Mutating a minibinder against a Vibrio DUF3757 protein

The target is a DUF3757 domain-containing protein from Vibrio.

Target sequence: MKTMLFLFLVLFLSPYALSQKNKDYKNGEELNKLCESGSEYHENRIFDGLSSSEYINWTQVELINASSRYDYSSTMINHAGDEYISCDLIVDYKYNDKRISINSTYLVSLENDQIKSTETSTKKAVRDFIVRVIVN

Starting binder sequence: QIEDADGLYYIYFDPDYDVYILVVPWENLLKLEYAARKNDDGDYELFIRIDGKLYKVVDEYDDEENDLYIYVVREADESELQ

Predicted structure:
Amino acid sequence: MKTMLFLFLVLFLSPYALSQKNKDYKNGEELNKLCESGSEYHENRIFDGLSSSEYINWTQVELINASSRYDYSSTMINHAGDEYISCDLIVDYKYNDKRISINSTYLVSLENDQIKSTETSTKKAVRDFIVRVIVN
Amino acid sequence: QIEDADGLYYIYFDPDYDVYILVVPWENLLKLEYAARKNDDGDYELFIRIDGKLYKVVDEYDDEENDLYIYVVREADESELQ
Repeated sequence: MKTMLFLFLVLFLSPYALSQKNKDYKNGEELNKLCESGSEYHENRIFDGLSSSEYINWTQVELINASSRYDYSSTMINHAGDEYISCDLIVDYKYNDKRISINSTYLVSLENDQIKSTETSTKKAVRDFIVRVIVN
Repeated sequence: QIEDADGLYYIYFDPDYDVYILVVPWENLLKLEYAARKNDDGDYELFIRIDGKLYKVVDEYDDEENDLYIYVVREADESELQ
């Protein structure tokens, strides 16, 4: 009986519950889902950059896997009263029988889920792909 | 101090840090001649070749307000790509 009571008390004093109350909006799981919902748009922008590059035979580029998560180390970005979160995308490609992984970031609006996929982040992803092709 | 390669970029020397500053308009970022190696720690080291001279990228950042990309580079020997 004392063991059961002790477990209930620990659950009521859980740091998880306190952490949830200290956030004014979406929790970490909700933020990850928001990032996941925007991933395909940014992935498509990267592929467009790869397919237009003179250094890449785009017919040999195959998407293996893509994974996006909220970047907890980033600060919220405020543009004209809109708050954005930063999403950290990892894309795995197959290129000429070799596996190439790149990282890229994009922003998602907390108010309307709008995706901000900048030219800079897209071009850096394509640049990193080229760099990994050169090395391998 | 400032070199212009047909409008692709501007490069100048910063004597305070003994480095060159390579200023690249975003539309030209993928037109640069890149080289790279994977070091013993598994990290990628990025180099840029300008007029046959090799430079190592030691820092980089984005100037979004001006549509520019900034590389901080130092001169490098070809042997560093080994």

Nothing here is measured in a lab: every structure and every outcome is a computed prediction.

Q: Is L32R/Y34A predicted to make the starting binder stickier to the target?

A: No, far less sticky. In the starting binder, loop residue L32 grazes target Y55, and Y34 on strand 3 rests against target R127. The variant cannot be placed reliably on the target. Losing the ring beside R127 may be the cause, but so may the new charge in the loop. The starting design remains the current lead.

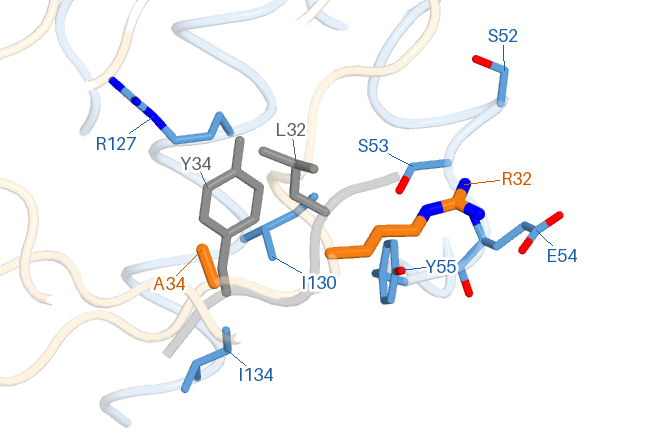
L32R/Y34A laid onto the starting pose near target Y55, R127, I130 and I134, with old side chains gray, new ones orange and target residues blue. In every panel, a dashed line is a polar contact in that particular model; the discussion ignores those that don't recur across predictions.

Q: Is the target expected to be bound less tightly after E27Y?

A: No, more tightly, and this variant becomes the current lead. On binder helix 1, E27 has no lasting contact with the target. The tyrosine only brushes target K123, but binder L30 now also leans on that lysine. Any benefit may therefore be indirect, through the way the helix sits.

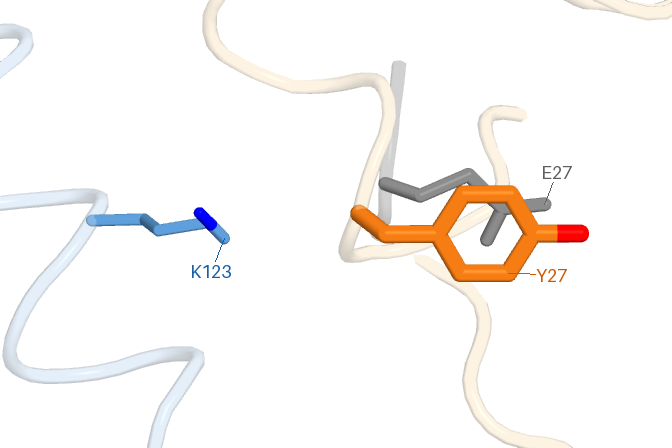
E27Y beside target K123.

Q: Could you say whether L29M is a favourable change for predicted binding?

A: Yes, favourable, and it joins E27Y in the current lead. L29 on binder helix 1 meets only target K123, whereas methionine reaches T120, K123 and K124. Lysines offer a stretch of hydrocarbon below their charged tips, and flexible methionine may fit that surface more comfortably than leucine does.

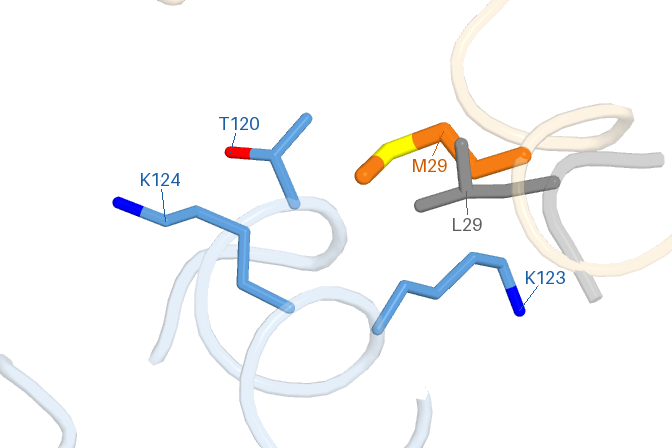
L29M with target T120, K123 and K124.

Q: Is Y27W/A36Y tolerated without loss of predicted affinity?

A: No, a great deal is lost, and both mutations are dropped. Beforehand, binder Y27 skims target K123, and A36 on strand 3 sits against target V131. Afterwards, no dependable binding arrangement emerges. A tyrosine may be too bulky for the space that alanine fills, although the tryptophan could also be responsible.

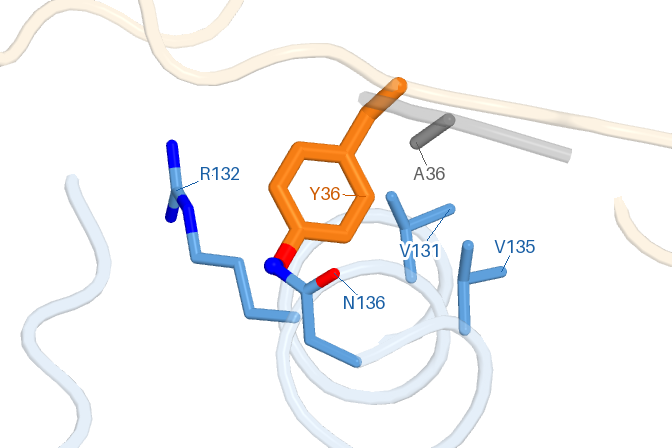
A36Y with target V131, R132, V135 and N136.

Q: Is E3I harmful or helpful to modelled binding?

A: Neither, apparently, so the current lead stands. This binder loop position makes no sustained contact as glutamate or as isoleucine. Elsewhere, binder Y34 picks up a contact with target V131, with no evident benefit.

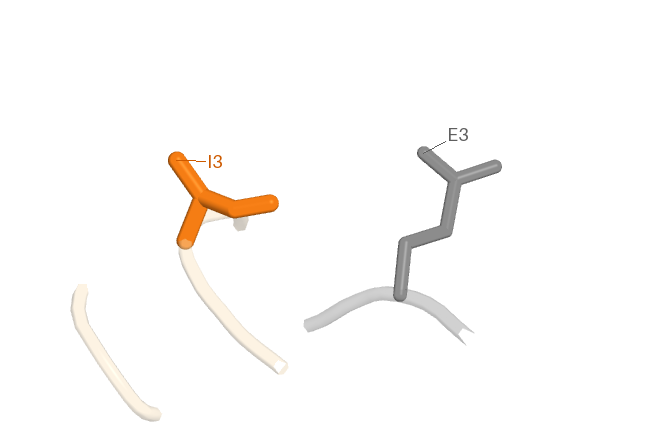
E3I, with the old binder laid onto the new pose and no target residue near enough to draw.

Q: Does Y71L make the binder stickier in the prediction?

A: No, less sticky, so Y71 stays. From binder strand 6, this tyrosine forms a hydrogen bond with target R127. Leucine is shorter, has no hydroxyl and hardly reaches the arginine. Binder D62 also stops nestling against target T120. The missing hydrogen bond is a plausible cause, though the ring disappears along with it.

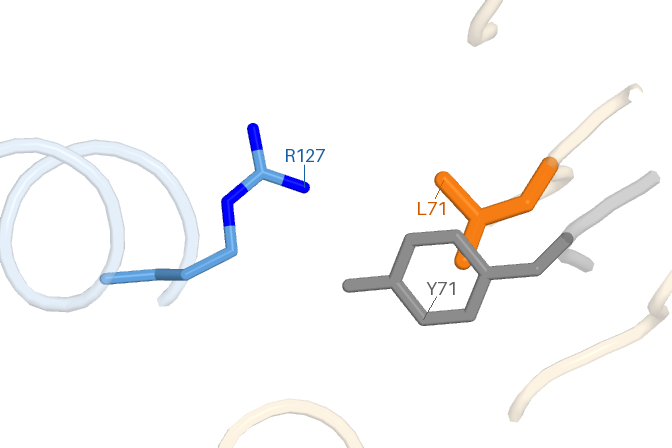
Y71L next to target R127.

Q: Will the target be bound less tightly after V19K, as modelled?

A: No, about equally tightly, and the mutation is not kept. Neither valine nor lysine at this position on binder strand 2 engages the target steadily, which probably explains why adding a charge matters so little.

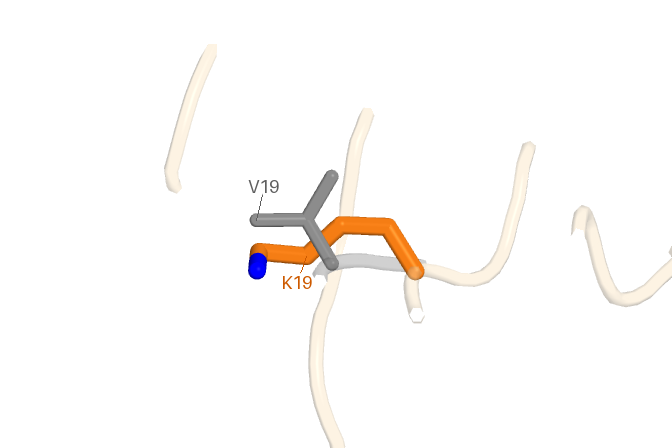
V19K, with no target residue close enough to show.

Q: Is L46D predicted to be favourable for binding the target?

A: No, it is strongly unfavourable and is discarded. L46 on binder strand 4 lies against target R127, and with aspartate there the complex has no convincing pose. An acid might seem a natural partner for arginine, but R127 already pairs with binder E60. Position 46 probably supplies nonpolar support that a short, charged side chain cannot.

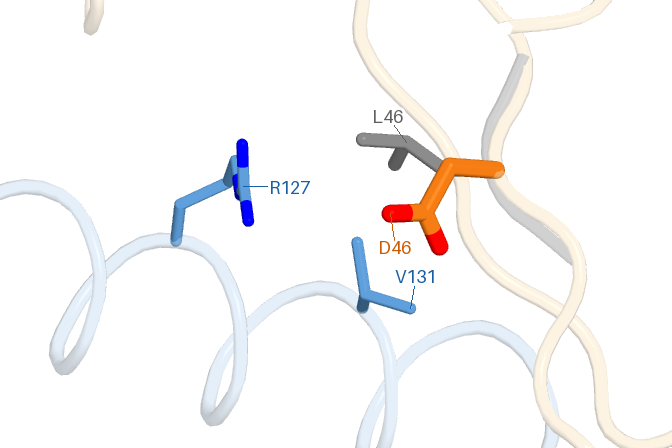
L46D laid onto the earlier pose, with target R127 and V131.

Q: Is E3K/M29L tolerated with computed affinity intact?

A: No, affinity is predicted to fall, and the current lead keeps E3 and M29. Binder position 3 stays out of contact. On helix 1, leucine still meets target K123 and K124 but gives up T120, and binder W26 loses T120 too. The return to leucine is the likelier cause, since the opposite mutation helps on its own.

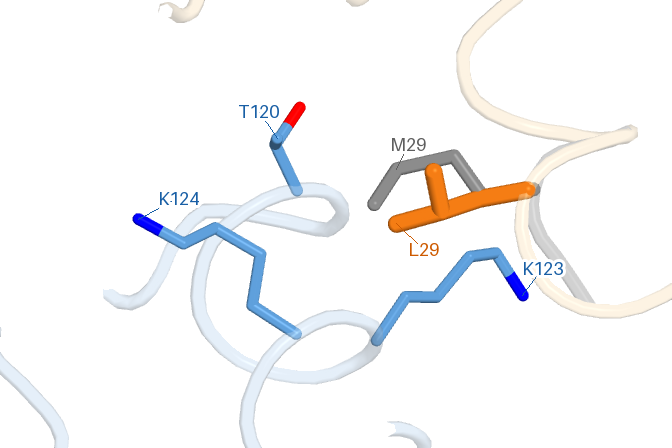
M29L facing target T120, K123 and K124.

Q: In the prediction, is E60M harmful or helpful?

A: Very harmful, apparently, so E60 is retained. This glutamate on binder strand 5 forms a salt bridge with target R127. Methionine has a similar length but no charge, and the variant finds no well-defined place on the target. That suggests the charge pairing is an anchor of the interface.

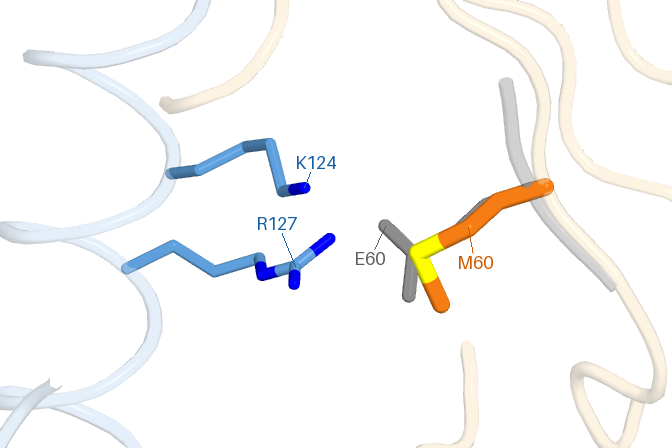
E60M laid onto the earlier pose, near target K124 and R127.

Q: Is M29I/D67K expected to make the binder stickier?

A: No, about equally sticky, and neither mutation is carried forward. On binder helix 1, isoleucine keeps target K123 but lacks methionine's contacts with T120 and K124, while binder W26 loses its contact with K123. Position 67 on binder strand 6 has no steady partner before or after. The contacts do not explain the even result, which cautions against crediting methionine's earlier gain to its reach alone.

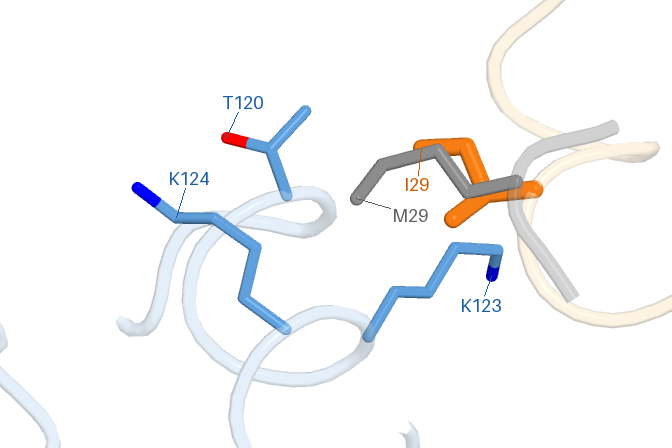
M29I alongside target T120, K123 and K124.

Q: Is the target predicted to be held less tightly after Y44F?

A: No, about as tightly, and the current lead keeps its tyrosine. Y44 on binder strand 4 lies against target R132 and V135 and forms a hydrogen bond with N136. Phenylalanine preserves the packing without that bond, and binder Y34 gains contact with target V131. The hydroxyl at position 44 thus seems dispensable.

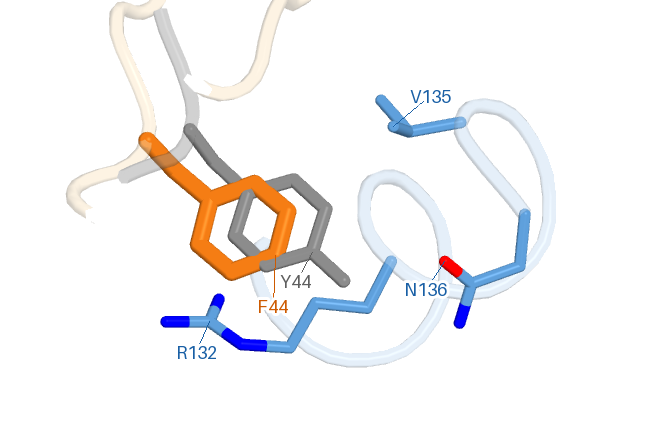
Y44F with target R132, V135 and N136.

Q: Could you say whether V19A/A36G favours binding in the model?

A: Yes, it does, and both mutations enter the current lead. Binder position 19 remains out of contact. On strand 3, alanine presses on target V131, whereas glycine only lightly touches V131 and V135, and nearby binder Y34 now reaches V131. Removing a methyl group may let the target helix settle better against the strand. However, the same Y34 contact appears in steps with no gain, and neither mutation is tested alone, so the cause stays open.

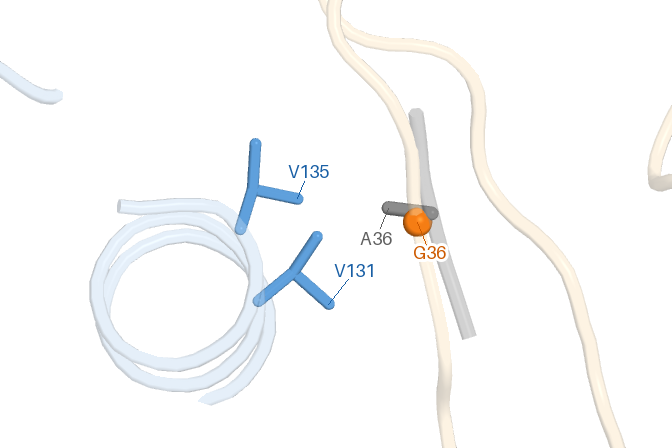
A36G opposite target V131 and V135.

Q: Is Y44S/Y69F tolerated without a drop in expected affinity?

A: No, the predicted drop is large, and the pair is set aside. Serine at binder position 44 only skims target V131, R132 and V135, losing the ring's packing and the bond to N136. On strand 6, F69 keeps target K124 but loses T120. Binder M29 also loses T120 and binder Y34 loses V131, while a new salt bridge from binder D62 to target K124 fails to compensate. Since Y44F is tolerated, the missing ring is a reasonable suspect, but Y69F may contribute.

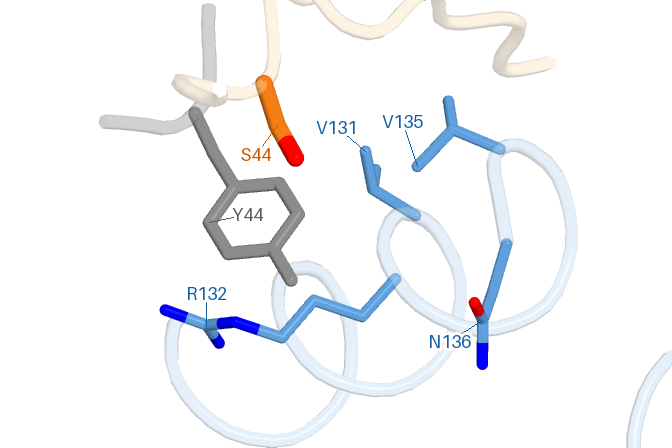
Y44S near target V131, R132, V135 and N136.

Q: Is Y27E/Y34F harmful or helpful to computed binding?

A: Neither, apparently, and the current lead is unchanged. On binder strand 3, F34 covers target R127 and V131 just as tyrosine does, suggesting that the ring is enough. Binder position 27 grazes target K123 with either side chain, while binder W26 trades its packing against K123 for a backbone hydrogen bond to it. Undoing the earlier E27Y gain has no net cost here, perhaps because of that trade or the accompanying Y34F.

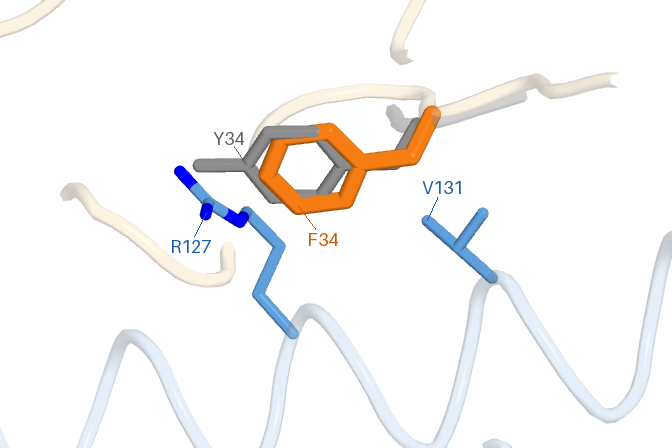
Y34F with target R127 and V131.

Q: Does G36W/D62S make the modelled binder stickier to the target?

A: No, far less sticky, and neither mutation is kept. In the current lead, G36 lightly touches target V131 and V135, and D62 on strand 5 both rests against target T120 and forms a hydrogen bond with it. The variant yields no trustworthy pose. Tryptophan may crowd the target helix, as suspected for A36Y, but serine could also disrupt the hold on T120.

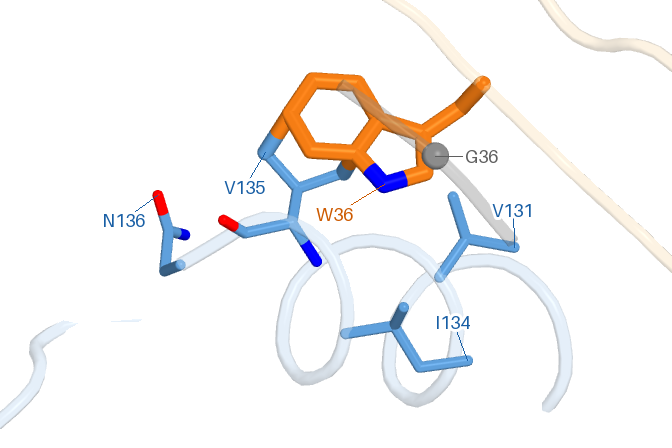
G36W with target V131, I134, V135 and N136.

The best design overall carries V19A/E27Y/L29M/A36G. Its predicted binding is far better than that of the starting design, and its interface is modelled with confidence.

Final binder sequence: QIEDADGLYYIYFDPDYDAYILVVPWYNMLKLEYAGRKNDDGDYELFIRIDGKLYKVVDEYDDEENDLYIYVVREADESELQ

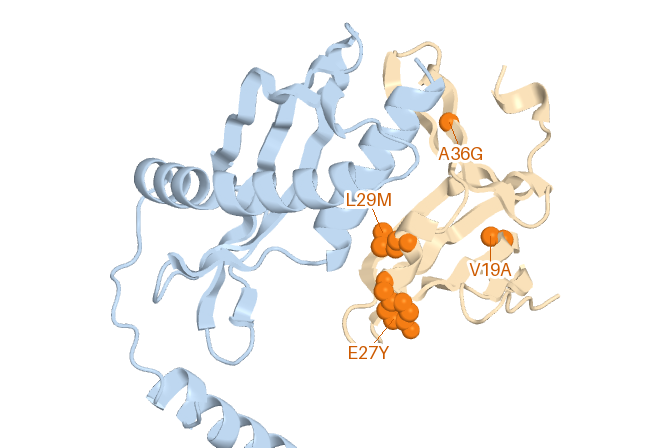
The whole final complex, with the target pale blue, the binder pale orange and side chains that differ from the start as orange spheres.

The predictions favour a binder that follows the target's helical surface from E119 to V135 and surrounds target R127. Around that arginine, they prefer an acid at binder position 60, a nonpolar leucine at 46 and a hydrogen-bonding tyrosine at 71. The single replacement tried at each of these lowers predicted binding. An aromatic ring at binder position 34 completes the group, and either tyrosine or phenylalanine appears to serve.

Toward target T120, K123 and K124, the modelled interface rests on binder W26, M29, L30, D62 and Y69. Methionine is favoured over leucine at 29, with isoleucine tolerated in the one pairing tried. Tyrosine at binder position 27 helps when introduced but does not seem essential. W26 and L30 are never mutated, and D62 and Y69 change only in pairs, so their individual importance is uncertain.

Toward target V131 and V135, the predictions favour an aromatic ring at binder position 44, with or without a hydroxyl, and a very small residue at 36. Paired mutations suggest avoiding bulk at 36 and the removal of the rings at 34 and 44. Single mutations away from the interface, at binder positions 3 and 19, make little difference. The clearest things to avoid are taking the charge off binder E60 and putting an acid in place of L46, both directly against target R127.